The target was a lipocalin-like protein from Olleya, and the sequence used may represent a single domain of it. The site lay across several strands and their adjoining loops, where hydrophobic side chains sat among polar and often acidic ones.

Target sequence: MKYSFKLFFLLITSIALLSCNNNDDASNVNNTTTNPIIGDWLREDATDSFEYHIHFESENFGKIVTMVITEDNVISSANPFEWTIHNEILTIIDNEDFEHNTTVEYTDEGHLKIEGFSDLEFTKQ

Starting nanobody (VHH): QLQLVESGGGLVQAGGSMRLSCAASRNIKNYIVGWHRQAPGKQRELVAKINNGKSKYADSVKGRFTISRDNTKNTVYLQMNSLKVEDTAVYYCAAGQFLDGKEYWGQGTQVTVSS

Computed backbone of the complex, before any changes:
Amino acid sequence: MKYSFKLFFLLITSIALLSCNNNDDASNVNNTTTNPIIGDWLREDATDSFEYHIHFESENFGKIVTMVITEDNVISSANPFEWTIHNEILTIIDNEDFEHNTTVEYTDEGHLKIEGFSDLEFTKQ
Amino acid sequence: QLQLVESGGGLVQAGGSMRLSCAASRNIKNYIVGWHRQAPGKQRELVAKINNGKSKYADSVKGRFTISRDNTKNTVYLQMNSLKVEDTAVYYCAAGQFLDGKEYWGQGTQVTVSS
Repeated sequence: MKYSFKLFFLLITSIALLSCNNNDDASNVNNTTTNPIIGDWLREDATDSFEYHIHFESENFGKIVTMVITEDNVISSANPFEWTIHNEILTIIDNEDFEHNTTVEYTDEGHLKIEGFSDLEFTKQ
Repeated sequence: QLQLVESGGGLVQAGGSMRLSCAASRNIKNYIVGWHRQAPGKQRELVAKINNGKSKYADSVKGRFTISRDNTKNTVYLQMNSLKVEDTAVYYCAAGQFLDGKEYWGQGTQVTVSS
């Protein structure tokens, strides 16, 4: 009798395993498509002493990272933002709650162009 | 290239009002536009900035100055009310894109507030 009740609870677990089988079907198919903008992008004016990055993460989070590199120090700041893309229009809500919109384009070399945000190109790291 | 031209400066008595204009050579809808000022012997300081209808002000001008934008005229304004002698400075319009691209500056317009 106790095993029968445990088997009924295991049937509930088996229903969860059926959900895992559905997950197995999804996990066996590598069809998750990442947005090509996701990643770390370095602005083209970088030098040995200065880097400007825009980092797009999953779940609509991102950050702008500025690095100033001296002989003794690396001084960096990171400013968070939220982002979405719809119909190739990138929308950013910055940490001051200003909204910014631009068209996203890529060069033949895969450099990011966001002319409404910068005249400079970005290279994926 | 974006060019910015300030106008509207001059001499005004303390307690008076003045409106500065910053005309842009092309559409500035997606630019952050700001007014800065530099008094003789002092560092340049931000006075006000605007993007997409949201505005921010330095504490020293809050409640007296208003920044506004007319995108149909590619122009940004600074309405300055209740002017004080300490508001005397060269006022500069500046514009930049969100991702710290090229910054563009006007030549400046003198504001002199007499007592």

All structures and outcomes here were predicted by a model, and none was tested experimentally. Residues are numbered sequentially along each chain, not by an antibody scheme. The nanobody met the site mainly through its CDR2 and CDR3 loops. Each mutant was made from, and compared with, the best design so far, called the working design.

The first mutant carried Q97H in CDR3, where glutamine hydrogen-bonded to the backbone of target E115 and rested against target F117. By the model, it was far less likely to bind. No reliable pose emerged, perhaps because a rigid ring could not fit where the flexible glutamine had.

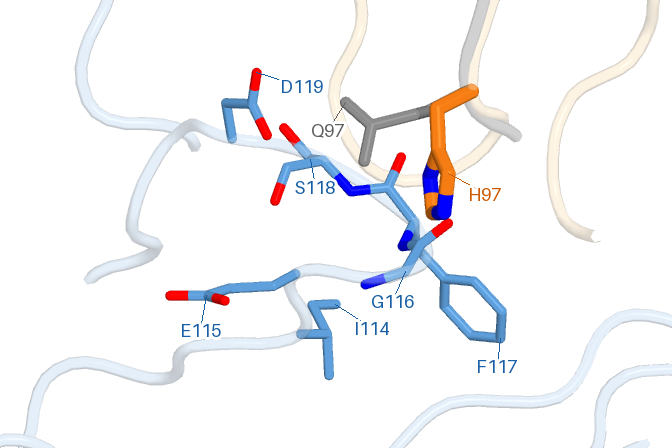
Q97H overlaid on the earlier pose beside target I114 to D119, with the old side chain gray, the new one orange and target residues blue. Only one of the repeated predictions is pictured each time, with dashes for its possible hydrogen bonds; the description keeps to bonds found in a majority of the models.

In CDR2, K54G and S55A replaced a lysine lying against target F98 and a serine that only grazed it. The mutant performed about the same in silico and was not kept. Both new residues brushed that ring, suggesting that the lysine's packing mattered little.

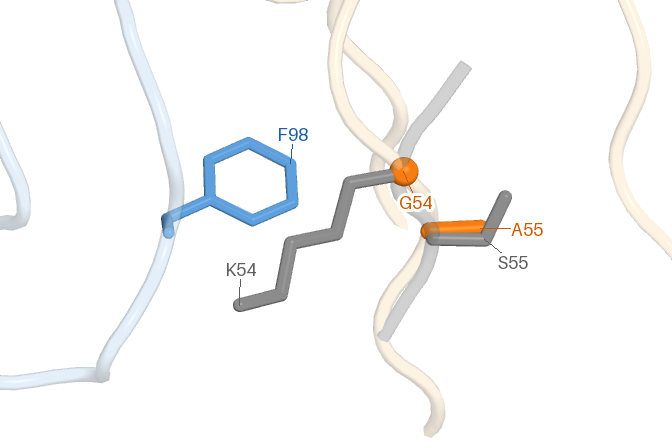
K54G and S55A near target F98, with the old binder overlaid on the new pose.

L99V shortened a CDR3 leucine that nestled among target I54, I64, F117 and F122, its backbone hydrogen-bonded to target R43 and F117. This mutant underperformed severely in silico. The model could not place it confidently, and valine was probably too short to reach into the hydrophobic patch.

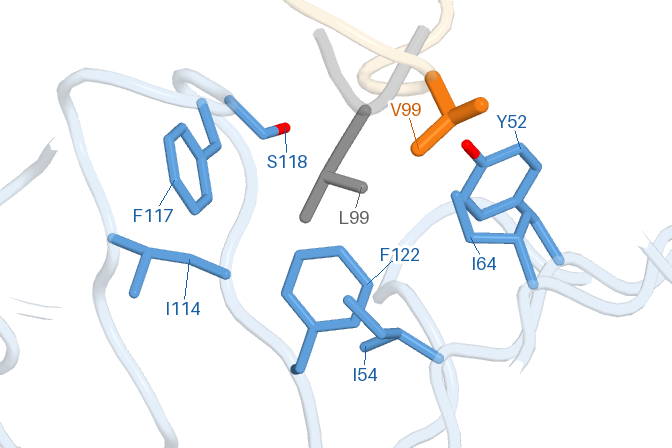
L99V overlaid on the earlier pose, near target I54, I64, F117 and F122.

The next mutant paired L99I, in that same patch, with K49Y in CDR2, where lysine formed a salt bridge with target E96 and touched target F98. Binding became far less likely, by the model, and no dependable pose was found. Either the lost charge or isoleucine's branching near the backbone could have been responsible.

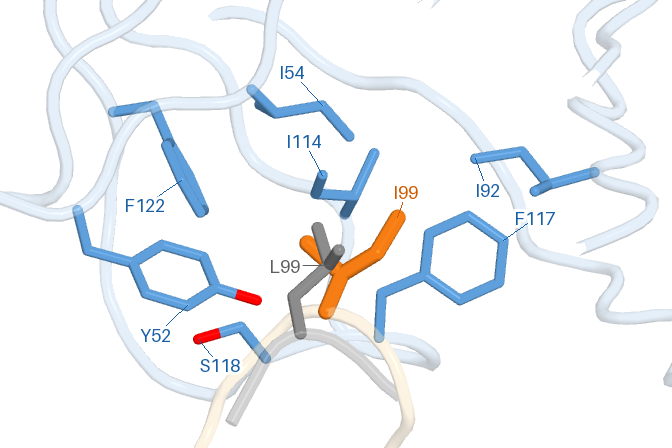
L99I overlaid on the earlier pose, near target Y52, I54, F117 and F122.

I32V trimmed a CDR1 residue touching target H100, while Q97L replaced the glutamine beside target E115 and F117. The pair outperformed the start in silico and became the working design. Binder L97 lay against target F117 and S118, V32 scarcely reached target H100, and binder L99 lost contact with target I54. Leucine may have suited the aromatic surface better than a polar amide, although neither change was tested alone.

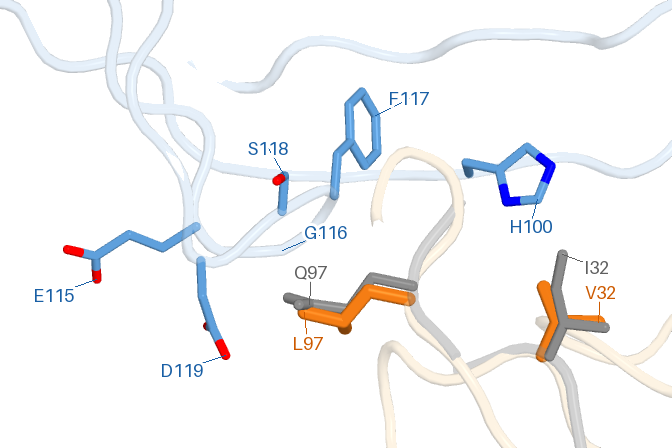
Q97L and I32V with target H100 and E115 to D119.

S55A was then tried alone, at the serine skimming target F98. The mutant was about as likely to bind, by the model, so serine stayed. Alanine made the same marginal contact, as expected at the edge of an interface.

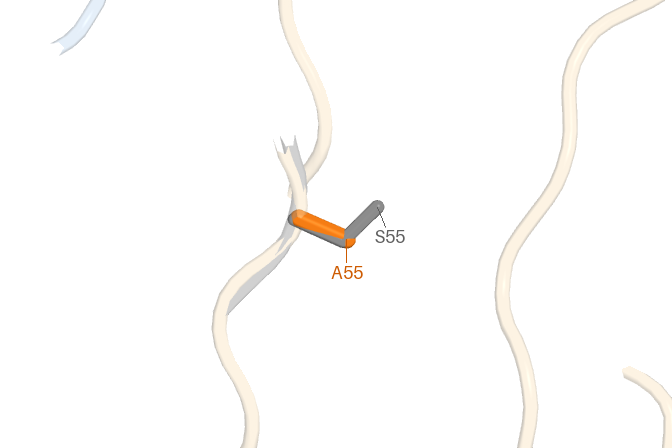
S55A with the old binder overlaid on the new pose and no target residue near enough to draw.

L97F enlarged the leucine that met target F117 and S118. In silico, it underperformed by a wide margin and yielded no trustworthy pose. Together with the histidine result, this suggested that the position accommodated rings poorly, even hydrophobic ones.

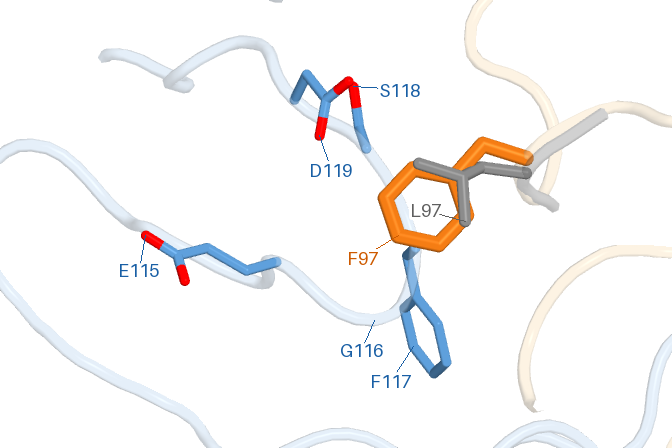
L97F overlaid on the earlier pose beside target E115 to D119.

D100A removed a CDR3 negative charge lying close to another on target D119. The model rated this mutant less likely to bind. Alanine's backbone bonded to target R43 and F117, previously the backbone partners of binder L99, which regained contact with target I54. Despite the apparent repulsion, aspartate may have helped hold the loop in a favorable arrangement.

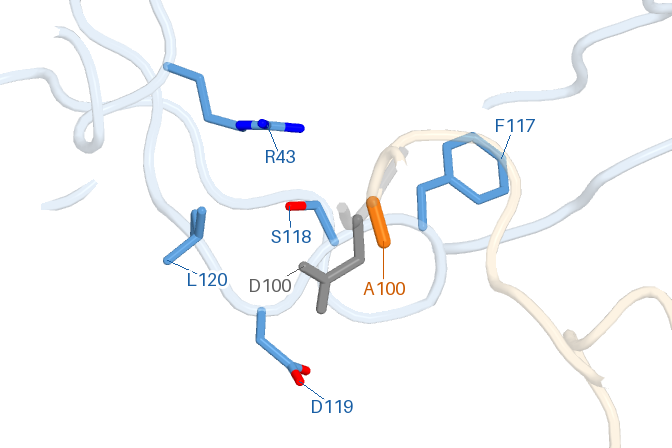
D100A with target R43 and F117 to L120.

K54G next appeared alongside G101D in CDR3. The lysine now touched target D97 and F98 and bonded to the former's backbone, while the glycine barely reached target R43. This mutant greatly outperformed the working design in silico and replaced it. Binder D101 formed a salt bridge with target R43, despite the nearby acid of target D45, and binder D100 gained hydrogen bonds to target S118 and the D119 backbone. Since K54G had earlier been part of a neutral pair, the salt bridge was the likelier cause, though G101D was never isolated.

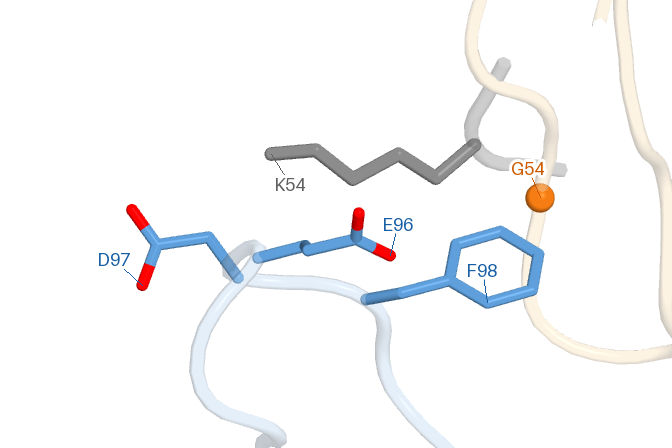
K54G with target E96, D97 and F98.

F98L altered the binder's own F98, a CDR3 residue whose ring sat against target I92, D94, H100 and F117. By the model, binding was less likely. Leucine lost the contact with target D94 and a backbone hydrogen bond to target F117, suggesting that it filled the space less completely.

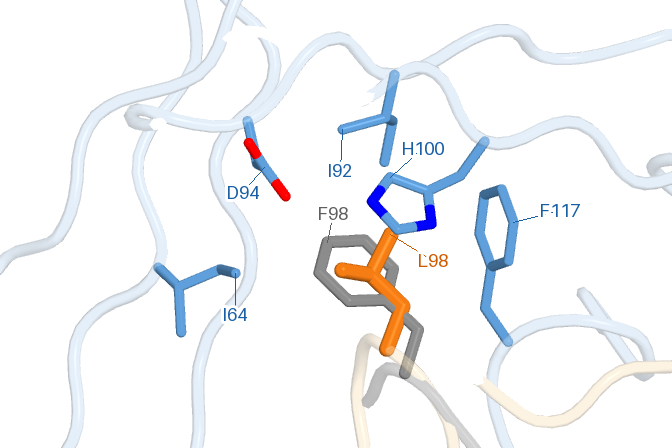
F98L among target I64, I92, D94, H100 and F117.

The same F98L change was combined with S55L, at the serine on the fringe of target F98. This mutant underperformed in silico. The pose shifted, bringing binder V32 against target F9, but binder L55 still made only glancing contact. Nothing appeared to compensate for the missing ring.

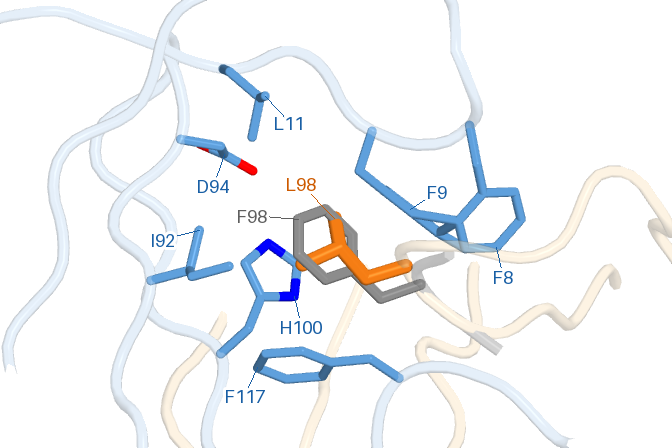
F98L with target F8, F9, L11, I92, D94, H100 and F117.

L97I substituted an isomer for the leucine now spanning target F117, S118 and D119. The result was much less likely to bind, by the model. Isoleucine retained only target F117, while binder F98 and D100 lost their hydrogen bonds to target F117 and S118, respectively. Branching beside the backbone probably disturbed the neighboring stretch of CDR3.

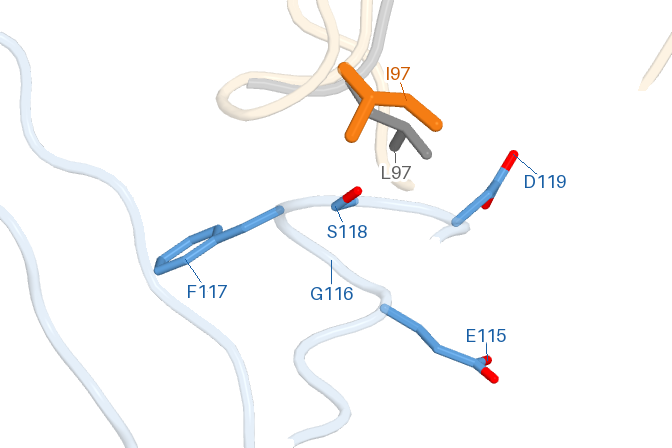
L97I beside target E115 to D119.

N51M and F98W were made together. The CDR2 asparagine touched target F98 and hydrogen-bonded to target H100 and the E99 backbone, while the phenylalanine sat among target I92, H100 and F117. The mutant underperformed heavily in silico and could not be placed reliably. Lost hydrogen bonds, an oversized ring or both may have been to blame.

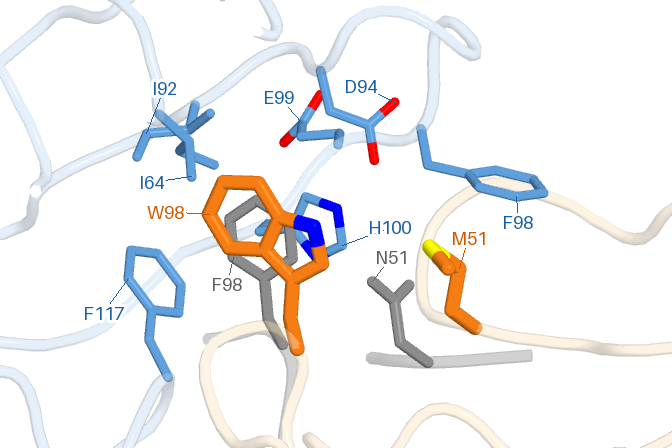
F98W and N51M near target I92, F98, E99, H100 and F117.

G53V added a side chain in CDR2, where glycine had hardly touched target E99. The model judged it more likely to bind, and it joined the working design. Valine rested on target E99, H100 and N101, and binder N52 gained a hydrogen bond to target N101. The compact side chain apparently filled unused space along the strand.

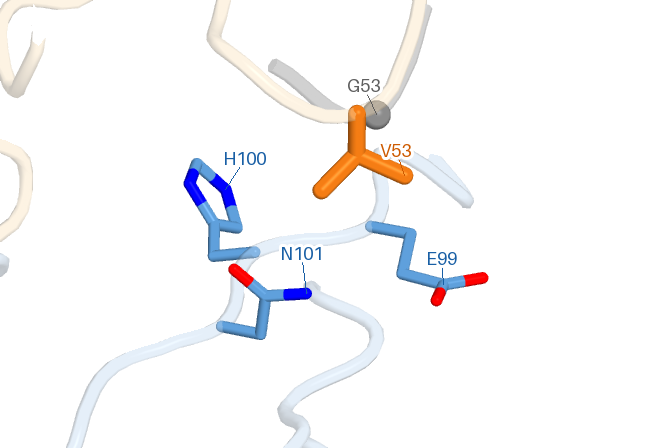
G53V with target E99, H100 and N101.

Nearby, G54L replaced a glycine grazing target F98, and K56S shortened a lysine that lay on that ring and bonded to the backbone of target E96. In silico, the pair underperformed sharply. Both new residues touched target F98, but the hydrogen bond vanished and binder V53 lost contact with target H100. Serine's short reach or crowding by leucine could have explained the result.

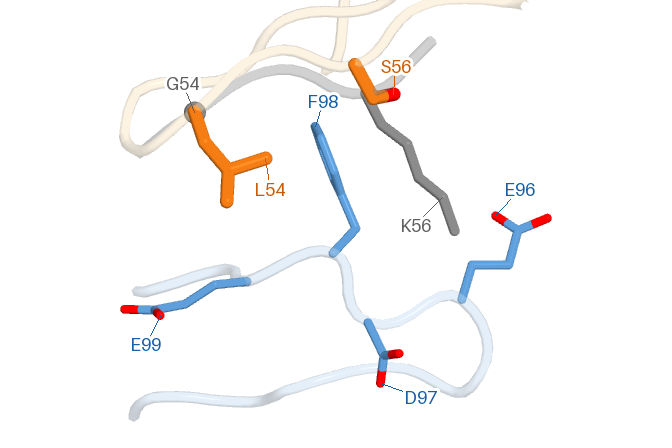
K56S and G54L with target E96 to E99.

K49M and K56N replaced both CDR2 lysines that engaged target E96 and flanked target F98. This mutant was far less likely to bind, by the model. The new side chains still met the ring, but the salt bridge and hydrogen bond to target E96 were gone. Packing alone seemed insufficient on this acidic stretch.

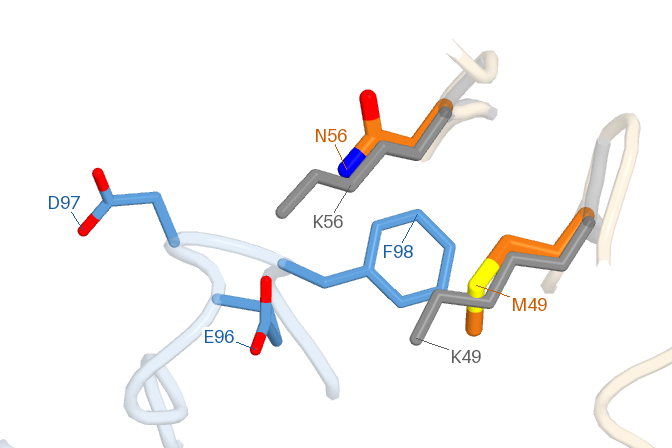
K49M and K56N with target E96, D97 and F98.

N30Y changed a CDR1 residue touching target G116, and F98M replaced the ring surrounded by target I64, I92, D94, H100 and F117. The combination underperformed in silico. Tyrosine additionally reached target T102, but methionine lost target I64 and D94. This echoed the F98L mutants, although tyrosine's share of the effect remained unknown.

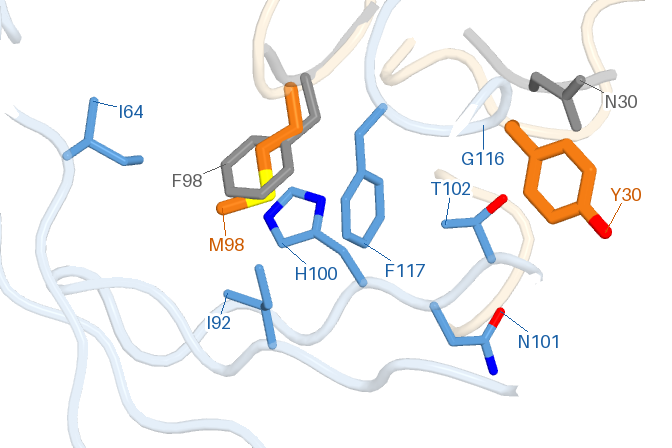
F98M and N30Y near target I64, I92, H100, T102, G116 and F117.

D101E lengthened the binder acid that paired with target R43 and lay near target D45. By the model, the likelihood of binding was essentially unchanged, and aspartate was retained. Glutamate preserved the salt bridge and touched target Y52, suggesting that charge mattered more than length.

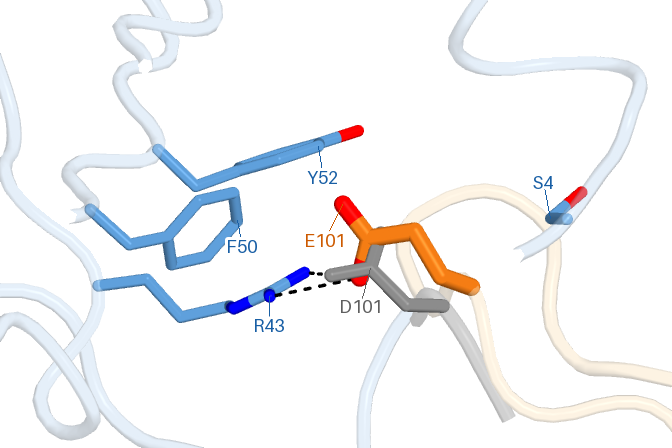
D101E with target S4, R43, F50 and Y52.

The best design overall carried I32V, G53V, K54G, Q97L and G101D. It far outperformed the start in silico, with a confidently predicted interface.

Final sequence: QLQLVESGGGLVQAGGSMRLSCAASRNIKNYVVGWHRQAPGKQRELVAKINNVGSKYADSVKGRFTISRDNTKNTVYLQMNSLKVEDTAVYYCAAGLFLDDKEYWGQGTQVTVSS

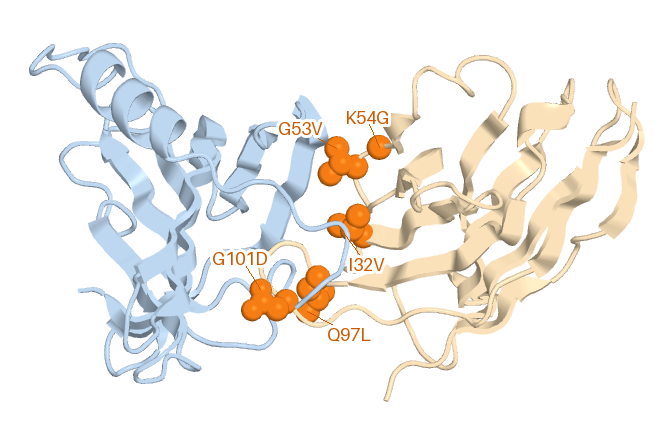
The final complex, with the target pale blue, the binder pale orange and side chains that differ from the start as orange spheres.

The predictions favored a CDR3 that laid well-fitted hydrophobic side chains around target F117 and bonded to its backbone: leucine at binder position 97, phenylalanine at 98 and leucine at 99. Beside these, they favored aspartate at 100 and either acid at 101, facing target R43. In CDR2, the preferred pattern kept lysines at 49 and 56 toward target E96 and F98, asparagine at 51 and valine at 53, although the evidence for 49, 51 and 56 came only from paired changes. Binder position 55 mattered little. The changes to avoid, by the model, were rings at 97, branching near the backbone at 97 or 99, replacing the phenylalanine at 98, and trading the polar contacts of CDR2 for packing alone.